User: The target is a lycopene cyclase domain-containing protein from the TACK group, or possibly one domain of it: MPISIVLLLLSALHSYYAVLEAANRIGTLTYYTYLSGLPLPYLRTFLSAPSGSPEYTEVLTVQLAVDELFWLAVSYVAVRALQGRRTA

The starting minibinder is: SADLIRKLYGLPTKSGYKGLVRWARFKVDKAKKTSKDKDLIKEAEKALAKAEKAQKALDAAGDDDLELFEELADAIDDGLYEVFNTLEEIAANN

Backbone model:
């Protein structure tokens, strides 16, 4: 598995809880979301309770594509840095 | 940065409504597997179909028509209100 894909998947361990949506605008329904992934969150998870188990997770494809390009660039730079160290 | 995240990912955005409708579809499909209340399930599916139709129209709408956006967002909200209320009735009956 490419290094960039591994980095992309590992970035999902970083959860972005700064955006919680409790929307009572749909009748009596209160729901919550949190975002995962770096640098742009590419996973959105829906919950019925603020500290409940994840009920549904969706992939945000545009953000996923941007993040893979980012991690591809990071992996390229890292490989080039390691190649440079062999000459030192 | 919280304000930018809210604008990009939250309601009222096309992405936010799309996610909410997909979550509602997941919940209705789950209730369909476990519930014997076929009339209520049919009612929930009907309401969800209305919300999905409005959400697809919202996706196709231009970003410059604010009045259309609000009209379609209201239609999505109305459909989802019926969906989640019906799902609550299903849960209360079982």
């Amino acid at each position: 598995m490419p290094i960039s894909i591994v980095l992309l998947l590992l970035s999902a361990l970083h959860s972005y809880y700064a955006v919680l949506e409790a929307a009572n605008r749909i009748g009596t329904l209160t729901y919550y979301t949190y975002l995962s992934g770096l640098p742009l969150p590419y996973l959105r998870t829906f919950l019925s309770a603020p500290s409940g188990s994840p009920e549904y997770t969706e992939v945000l494809t545009v953000q996923l594509a941007v993040d893979e390009l980012f991690w591809l660039a990071v992996s390229y730079v890292a490989v080039r840095a390691l190649q440079g160290r062999r000459t030192a | 940065s919280a304000d930018l995240i809210r604008k990009l990912y939250g309601l009222p955005t096309k992405s936010g409504y799309k996610g909410l409708v997909r979550w509602a579809r997941f919940k209705v499909d789950k209730a369909k597997k476990t519930s014997k209340d076929k009339d209520l399930i049919k009612e929930a599916e009907k309401a969800l179909a209305k919300a999905e139709k409005a959400q697809k129209a919202l996706d196709a709408a231009g970003d410059d028509d604010l009045e259309l956006f609000e009209e379609l967002a209201d239609a999505i909200d109305d459909g989802l209100y019926e969906v989640f209320n019906t799902l609550e009735e299903i849960a209360a009956n079982n």

Where do they meet?

Reply: Mainly on the target's strands. The binder's second helix faces target Tyr31, Phe46, Glu55 and Tyr56, while its fourth lies against target Ile26 through Leu29. All structures and binding changes here are computed, with no measurement to confirm them.

User: Taking that binder as the parent sequence, does the mutation L20W sacrifice binding strength?

Reply: Yes, predicted strength drops. Binder Leu20 rests against target Ile26 and Tyr31. The candidate has no reliable placement, perhaps because tryptophan is too bulky there.

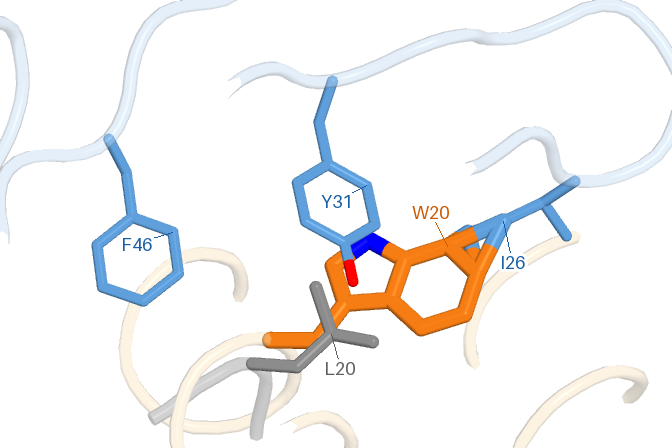
L20W near target Ile26, Tyr31 and Phe46, with the old side chain gray, the new one orange and target residues blue. In every panel, a dashed line is a polar contact in that particular model; the text follows the consensus of the predictions, so the two can differ.

User: Real talk, are S1L and W23F bad news for binding?

Reply: Yes, modelled binding suffers. Binder Ser1 only grazes target Tyr16, whereas Trp23 nestles among target Leu29, Tyr31, Phe46, Leu47 and Tyr56. The candidate's docking is uncertain, and neither mutation can be singled out.

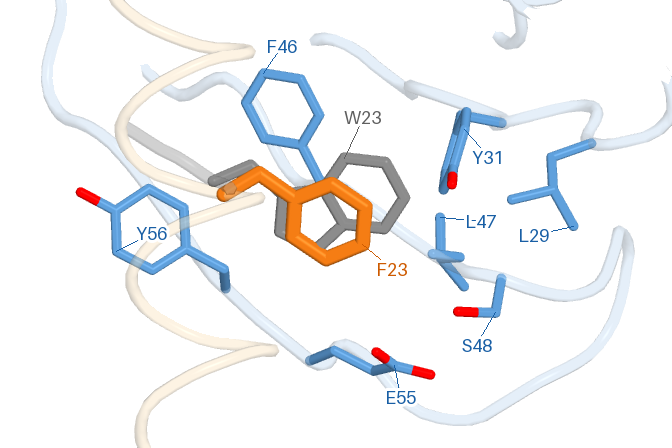
W23F with target Leu29, Tyr31, Phe46 and Tyr56.

User: Claim: W23I and the parent sequence bind about equally. True or false?

Reply: False; it is predicted to bind worse. No dependable pose emerges. Isoleucine probably cannot replace a broad ring against the target's aromatic cluster.

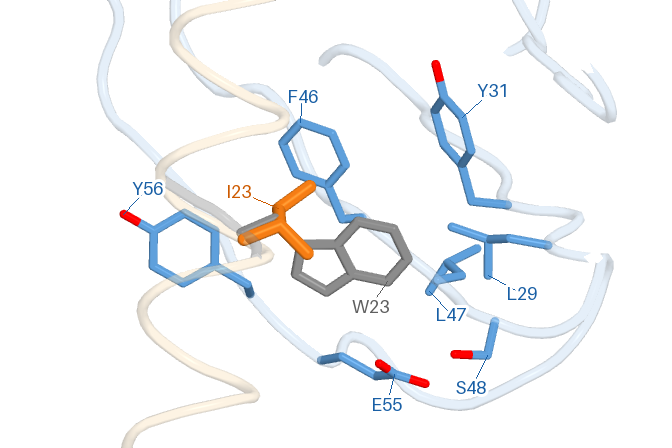
W23I laid onto the earlier pose, with target Tyr31, Phe46 and Tyr56.

User: Do L20I and R22G sacrifice strength?

Reply: No, predicted strength improves, making this the parent sequence. Binder Ile20 keeps target Tyr31 and trades Ile26 for Phe46. Gly22 gives up arginine's salt bridge to target Glu58 and only brushes Tyr56. The binder shifts: its Pro12 reaches target Glu21 and Ala22, its Asp77 meets target Asn24, and its Tyr9 leaves target Leu35 and Pro41. The new seating may explain the gain, though either mutation could drive it.

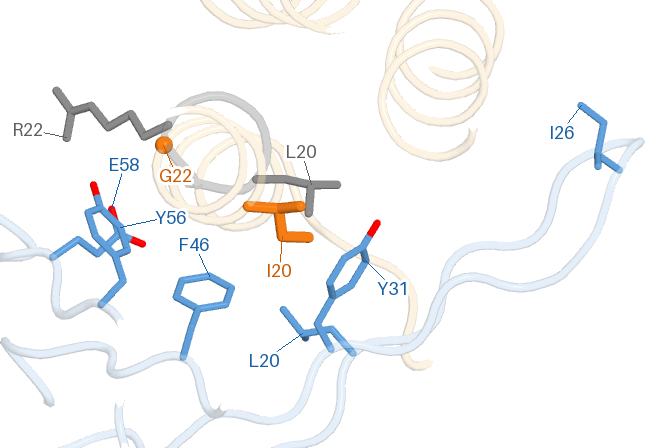
L20I and R22G with target Ile26, Tyr31, Phe46, Tyr56 and Glu58.

User: Are G22K and D78E bad news?

Reply: Yes, computed binding suffers badly, with no trustworthy pose. In the parent sequence, Gly22 sits by target Tyr56 and Asp78 hydrogen-bonds to target Asn24. Longer side chains could disturb either spot.

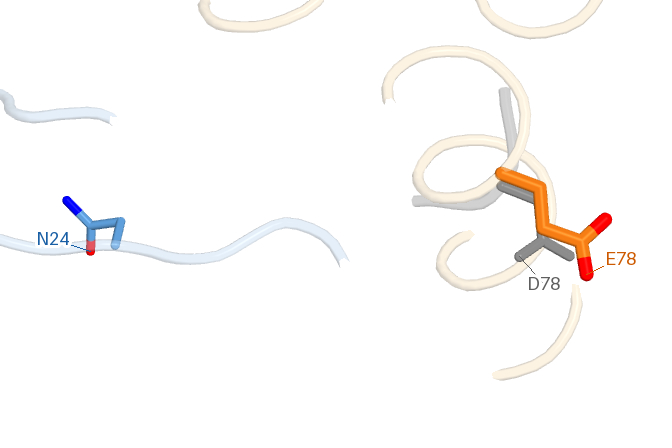
D78E with target Asn24.

User: Claim: G22A with D78Q binds about as well as the parent sequence.

Reply: False; it is expected to bind far worse, and its placement is unresolved. Even a methyl group may crowd target Tyr56, or glutamine may fit poorly beside target Asn24.

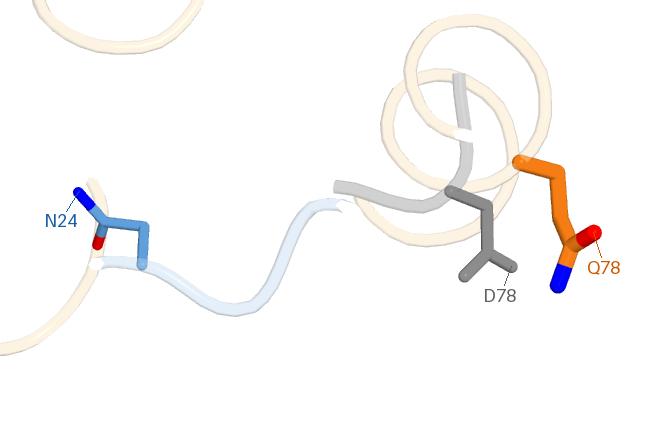
D78Q with target Asn24.

User: Do F26E and D78E sacrifice strength?

Reply: Yes, heavily, in the prediction. Binder Phe26 lies against target Tyr56, and glutamate replaces that ring with a charge near acidic target Glu55. The Asn24 hydrogen bond is also at risk, but without a credible pose the cause stays open.

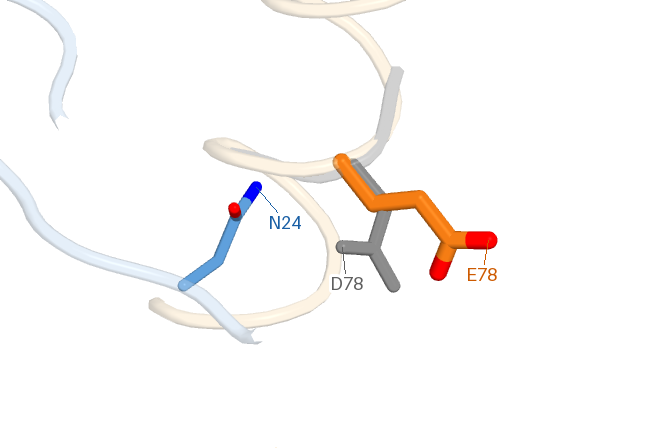
D78E laid onto the earlier pose, with target Asn24.

User: Real talk, is K27R bad news?

Reply: Yes, predicted binding falls sharply. Binder Lys27 forms a salt bridge with target Glu55, and the arginine candidate finds no convincing fit. The charge is unchanged, so side-chain shape probably matters too.

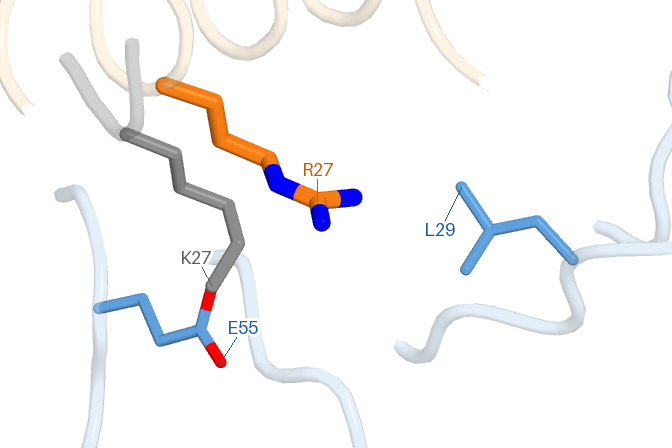
K27R with target Leu29 and Glu55.

User: Claim: K27L with F84T matches the parent sequence. True or false?

Reply: False; modelled binding is far worse, and the docking is unreliable. Leucine cannot form the salt bridge to target Glu55, and threonine removes the ring that meets target Tyr31. Either loss could matter.

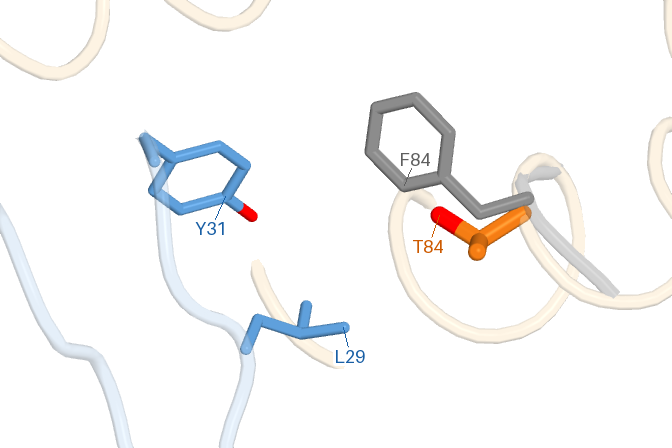
F84T laid onto the earlier pose, with target Leu29 and Tyr31.

User: Do P12K and D78H sacrifice strength?

Reply: Yes, predicted strength declines. Binder Lys12 makes no lasting contact where proline touched target Glu21 and Ala22. His78 swaps the hydrogen bond with target Asn24 for contact with Ile26. The binder moves, and its new contacts with target Leu47 and, through Phe84, Leu29 apparently fail to compensate.

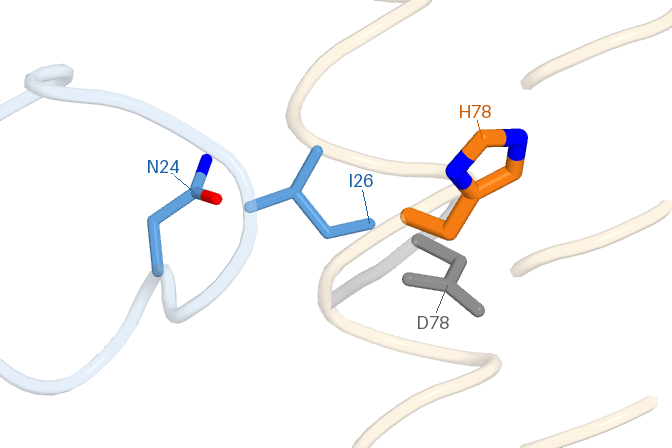
D78H with target Asn24 and Ile26.

User: Is F26G bad news for binding?

Reply: Yes, computed binding is much weaker, with no settled pose. Glycine removes the ring against target Tyr56 and may also loosen the binder's helix.

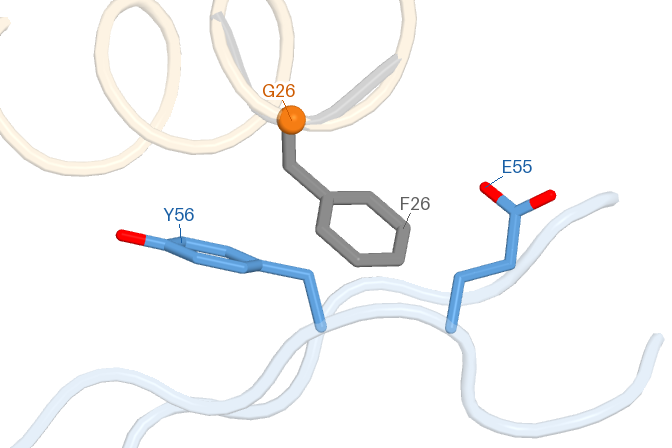
F26G laid onto the earlier pose, with target Glu55 and Tyr56.

User: Claim: L80Y binds about as well as the parent sequence.

Reply: False; it is predicted to bind far worse. Binder Leu80 only skims target Leu29 and Tyr31, yet the tyrosine candidate cannot be placed reliably. Light contact does not necessarily mean room for a ring.

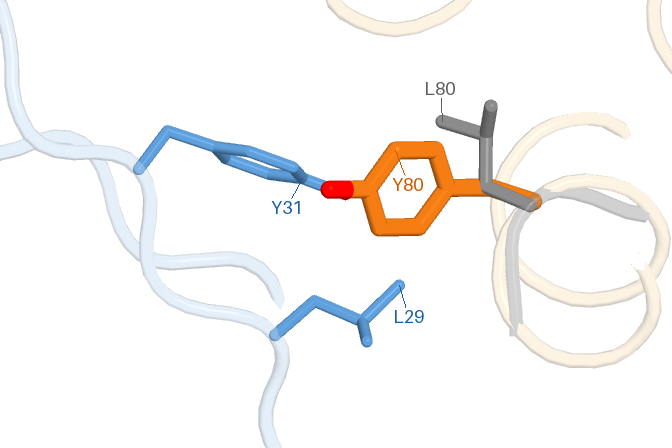
L80Y laid onto the earlier pose, with target Leu29 and Tyr31.

User: Do I20L and W23F sacrifice strength?

Reply: Yes, modelled strength falls. Binder Leu20 keeps isoleucine's partners, target Tyr31 and Phe46. Phe23 retains target Phe46 and Tyr56 but loses Tyr31 and tryptophan's hydrogen bond to Glu55. As the binder shifts, its Pro12 lets go and its Phe84 moves from target Tyr31 to Leu29. These losses may outweigh the new contacts.

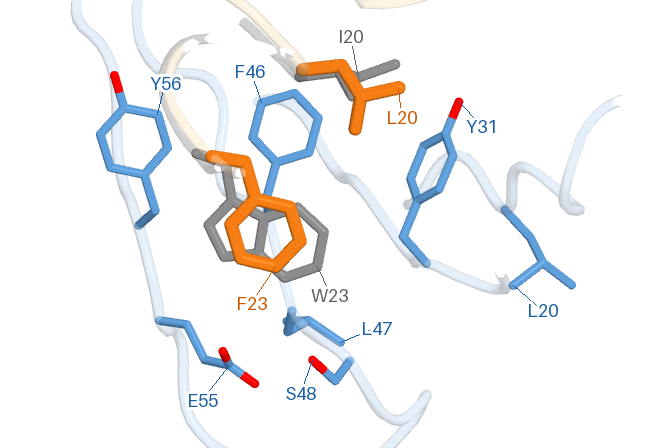
W23F and I20L with target Tyr31, Phe46, Glu55 and Tyr56.

User: Real talk, are P12E and G19T bad news?

Reply: Yes, expected binding suffers, and the pose is doubtful. Glutamate may be repelled by target Glu21, which proline touched. Threonine may crowd the spot where binder Gly19 grazes target Arg44, Phe46, Tyr56 and Glu58.

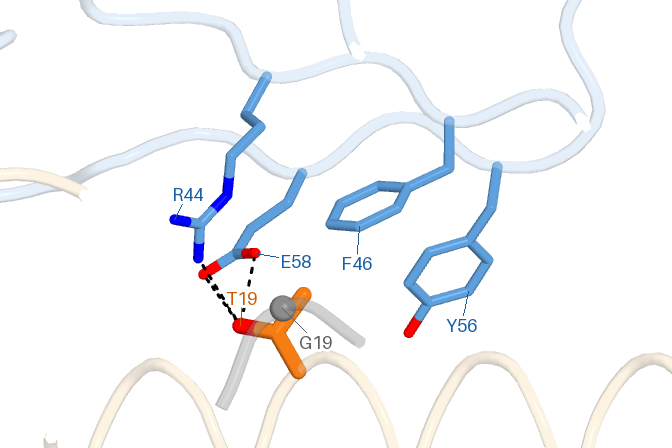
G19T with target Arg44, Phe46, Tyr56 and Glu58.

User: Claim: F84Y and the parent sequence bind about equally.

Reply: False; it is predicted to bind better and becomes the parent sequence. Binder Tyr84 keeps target Tyr31 and adds Leu29. Binder Lys30 gains a salt bridge to target Glu55, while Trp23 loses its hydrogen bond there and picks up target Leu47. The added hydroxyl seems to help through small adjustments across the interface.

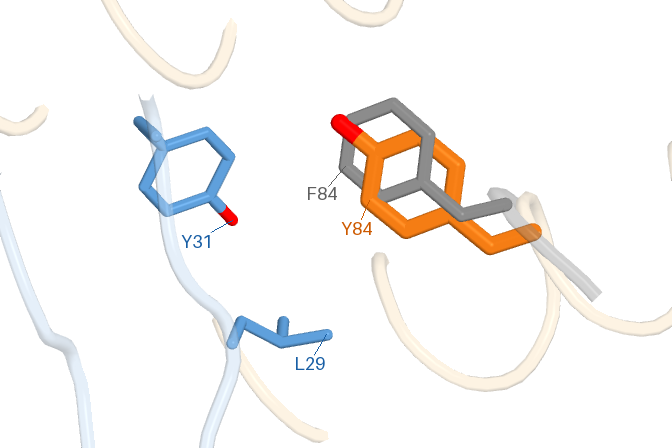
F84Y with target Leu29 and Tyr31.

User: Do D77W and Y84F sacrifice strength?

Reply: Yes, predicted strength drops steeply. Binder Trp77 presses on target Ala22, Ala23, Ile26 and Leu29, a patch aspartate hardly reached. But the binder shifts, Phe84 holds no stable contact, and both Pro12's contacts and Lys30's salt bridge disappear. Undoing the helpful tyrosine plausibly contributes.

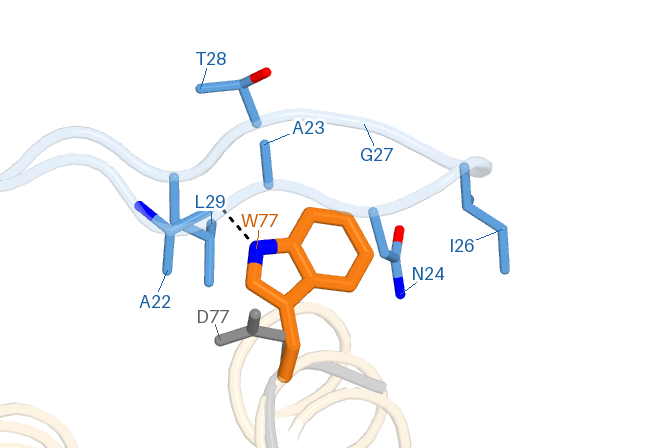
D77W with target Ala22, Ala23, Ile26 and Leu29.

User: Are W23F and D77W bad news?

Reply: No, good news: modelled binding rises, and this becomes the parent sequence. Binder Phe23 covers less than tryptophan but keeps target Tyr31, Phe46 and Tyr56. Trp77 spreads over target Ala22, Ala23, Asn24, Ile26, Gly27 and Leu29, hydrogen-bonding to the backbone of Ala22 and Gly27. Binder Tyr84 gains a hydrogen bond to target Tyr31 and Leu80 settles on target Leu29, though Asp78 releases target Asn24. Both mutations appeared in weaker candidates, so their value seems to depend on context.

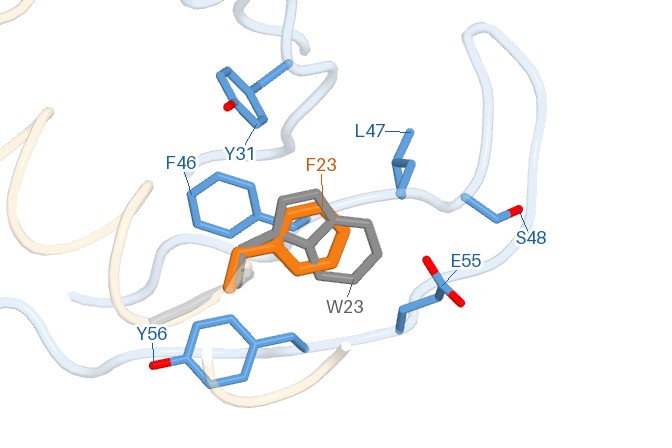
W23F with target Tyr31, Phe46 and Tyr56.

User: Claim: L11I with L80M matches the parent sequence. True or false?

Reply: False; computed binding is far worse. Binder Ile11 loses leucine's faint touch on target Glu21, while Met80 still meets target Leu29. These small contact changes do not explain the drop.

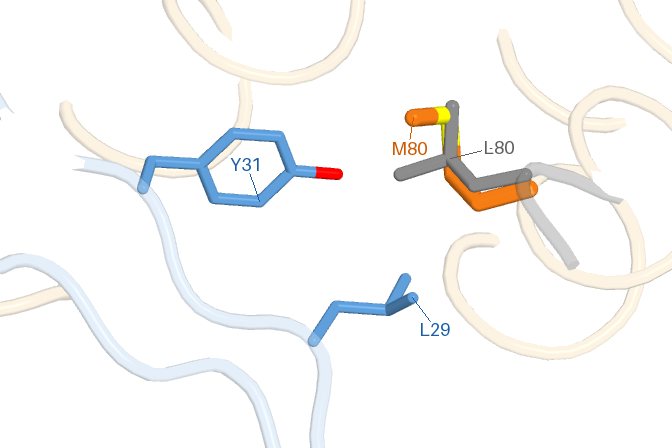
L80M with target Leu29 and Tyr31.

User: Which design is best overall?

Reply: The one carrying L20I, R22G, W23F, D77W and F84Y, predicted to bind far better than the start, with a confidently modelled interface: SADLIRKLYGLPTKSGYKGIVGFARFKVDKAKKTSKDKDLIKEAEKALAKAEKAQKALDAAGDDDLELFEELADAIWDGLYEVYNTLEEIAANN

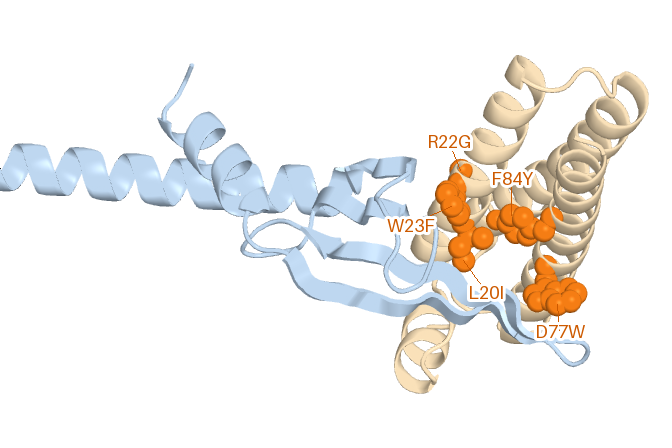
The final complex, with the target pale blue, the binder pale orange and side chains that differ from the start as orange spheres.

User: What does this target want from a binder?

Reply: On the binder's second helix, the predictions favor Ile20 against target Leu20 and Tyr31, an aromatic ring at 23 against target Tyr31, Phe46 and Tyr56, and Phe26 over target Tyr56. Binder Lys27 and Lys30 pair with target Glu55.

On the fourth helix, they favor Trp77 across target Ala22 to Leu29, when accompanied by Phe23 and Tyr84. Leu80 suits target Leu29, and Tyr84 offers both a ring and a hydroxyl to target Tyr31.

They also favor keeping binder Pro12, Gly19, Gly22 and Asp78, although replacements there came only in pairs. The clearest things to avoid in the binder are tryptophan at 20, isoleucine at 23, glycine at 26, arginine at 27 and tyrosine at 80.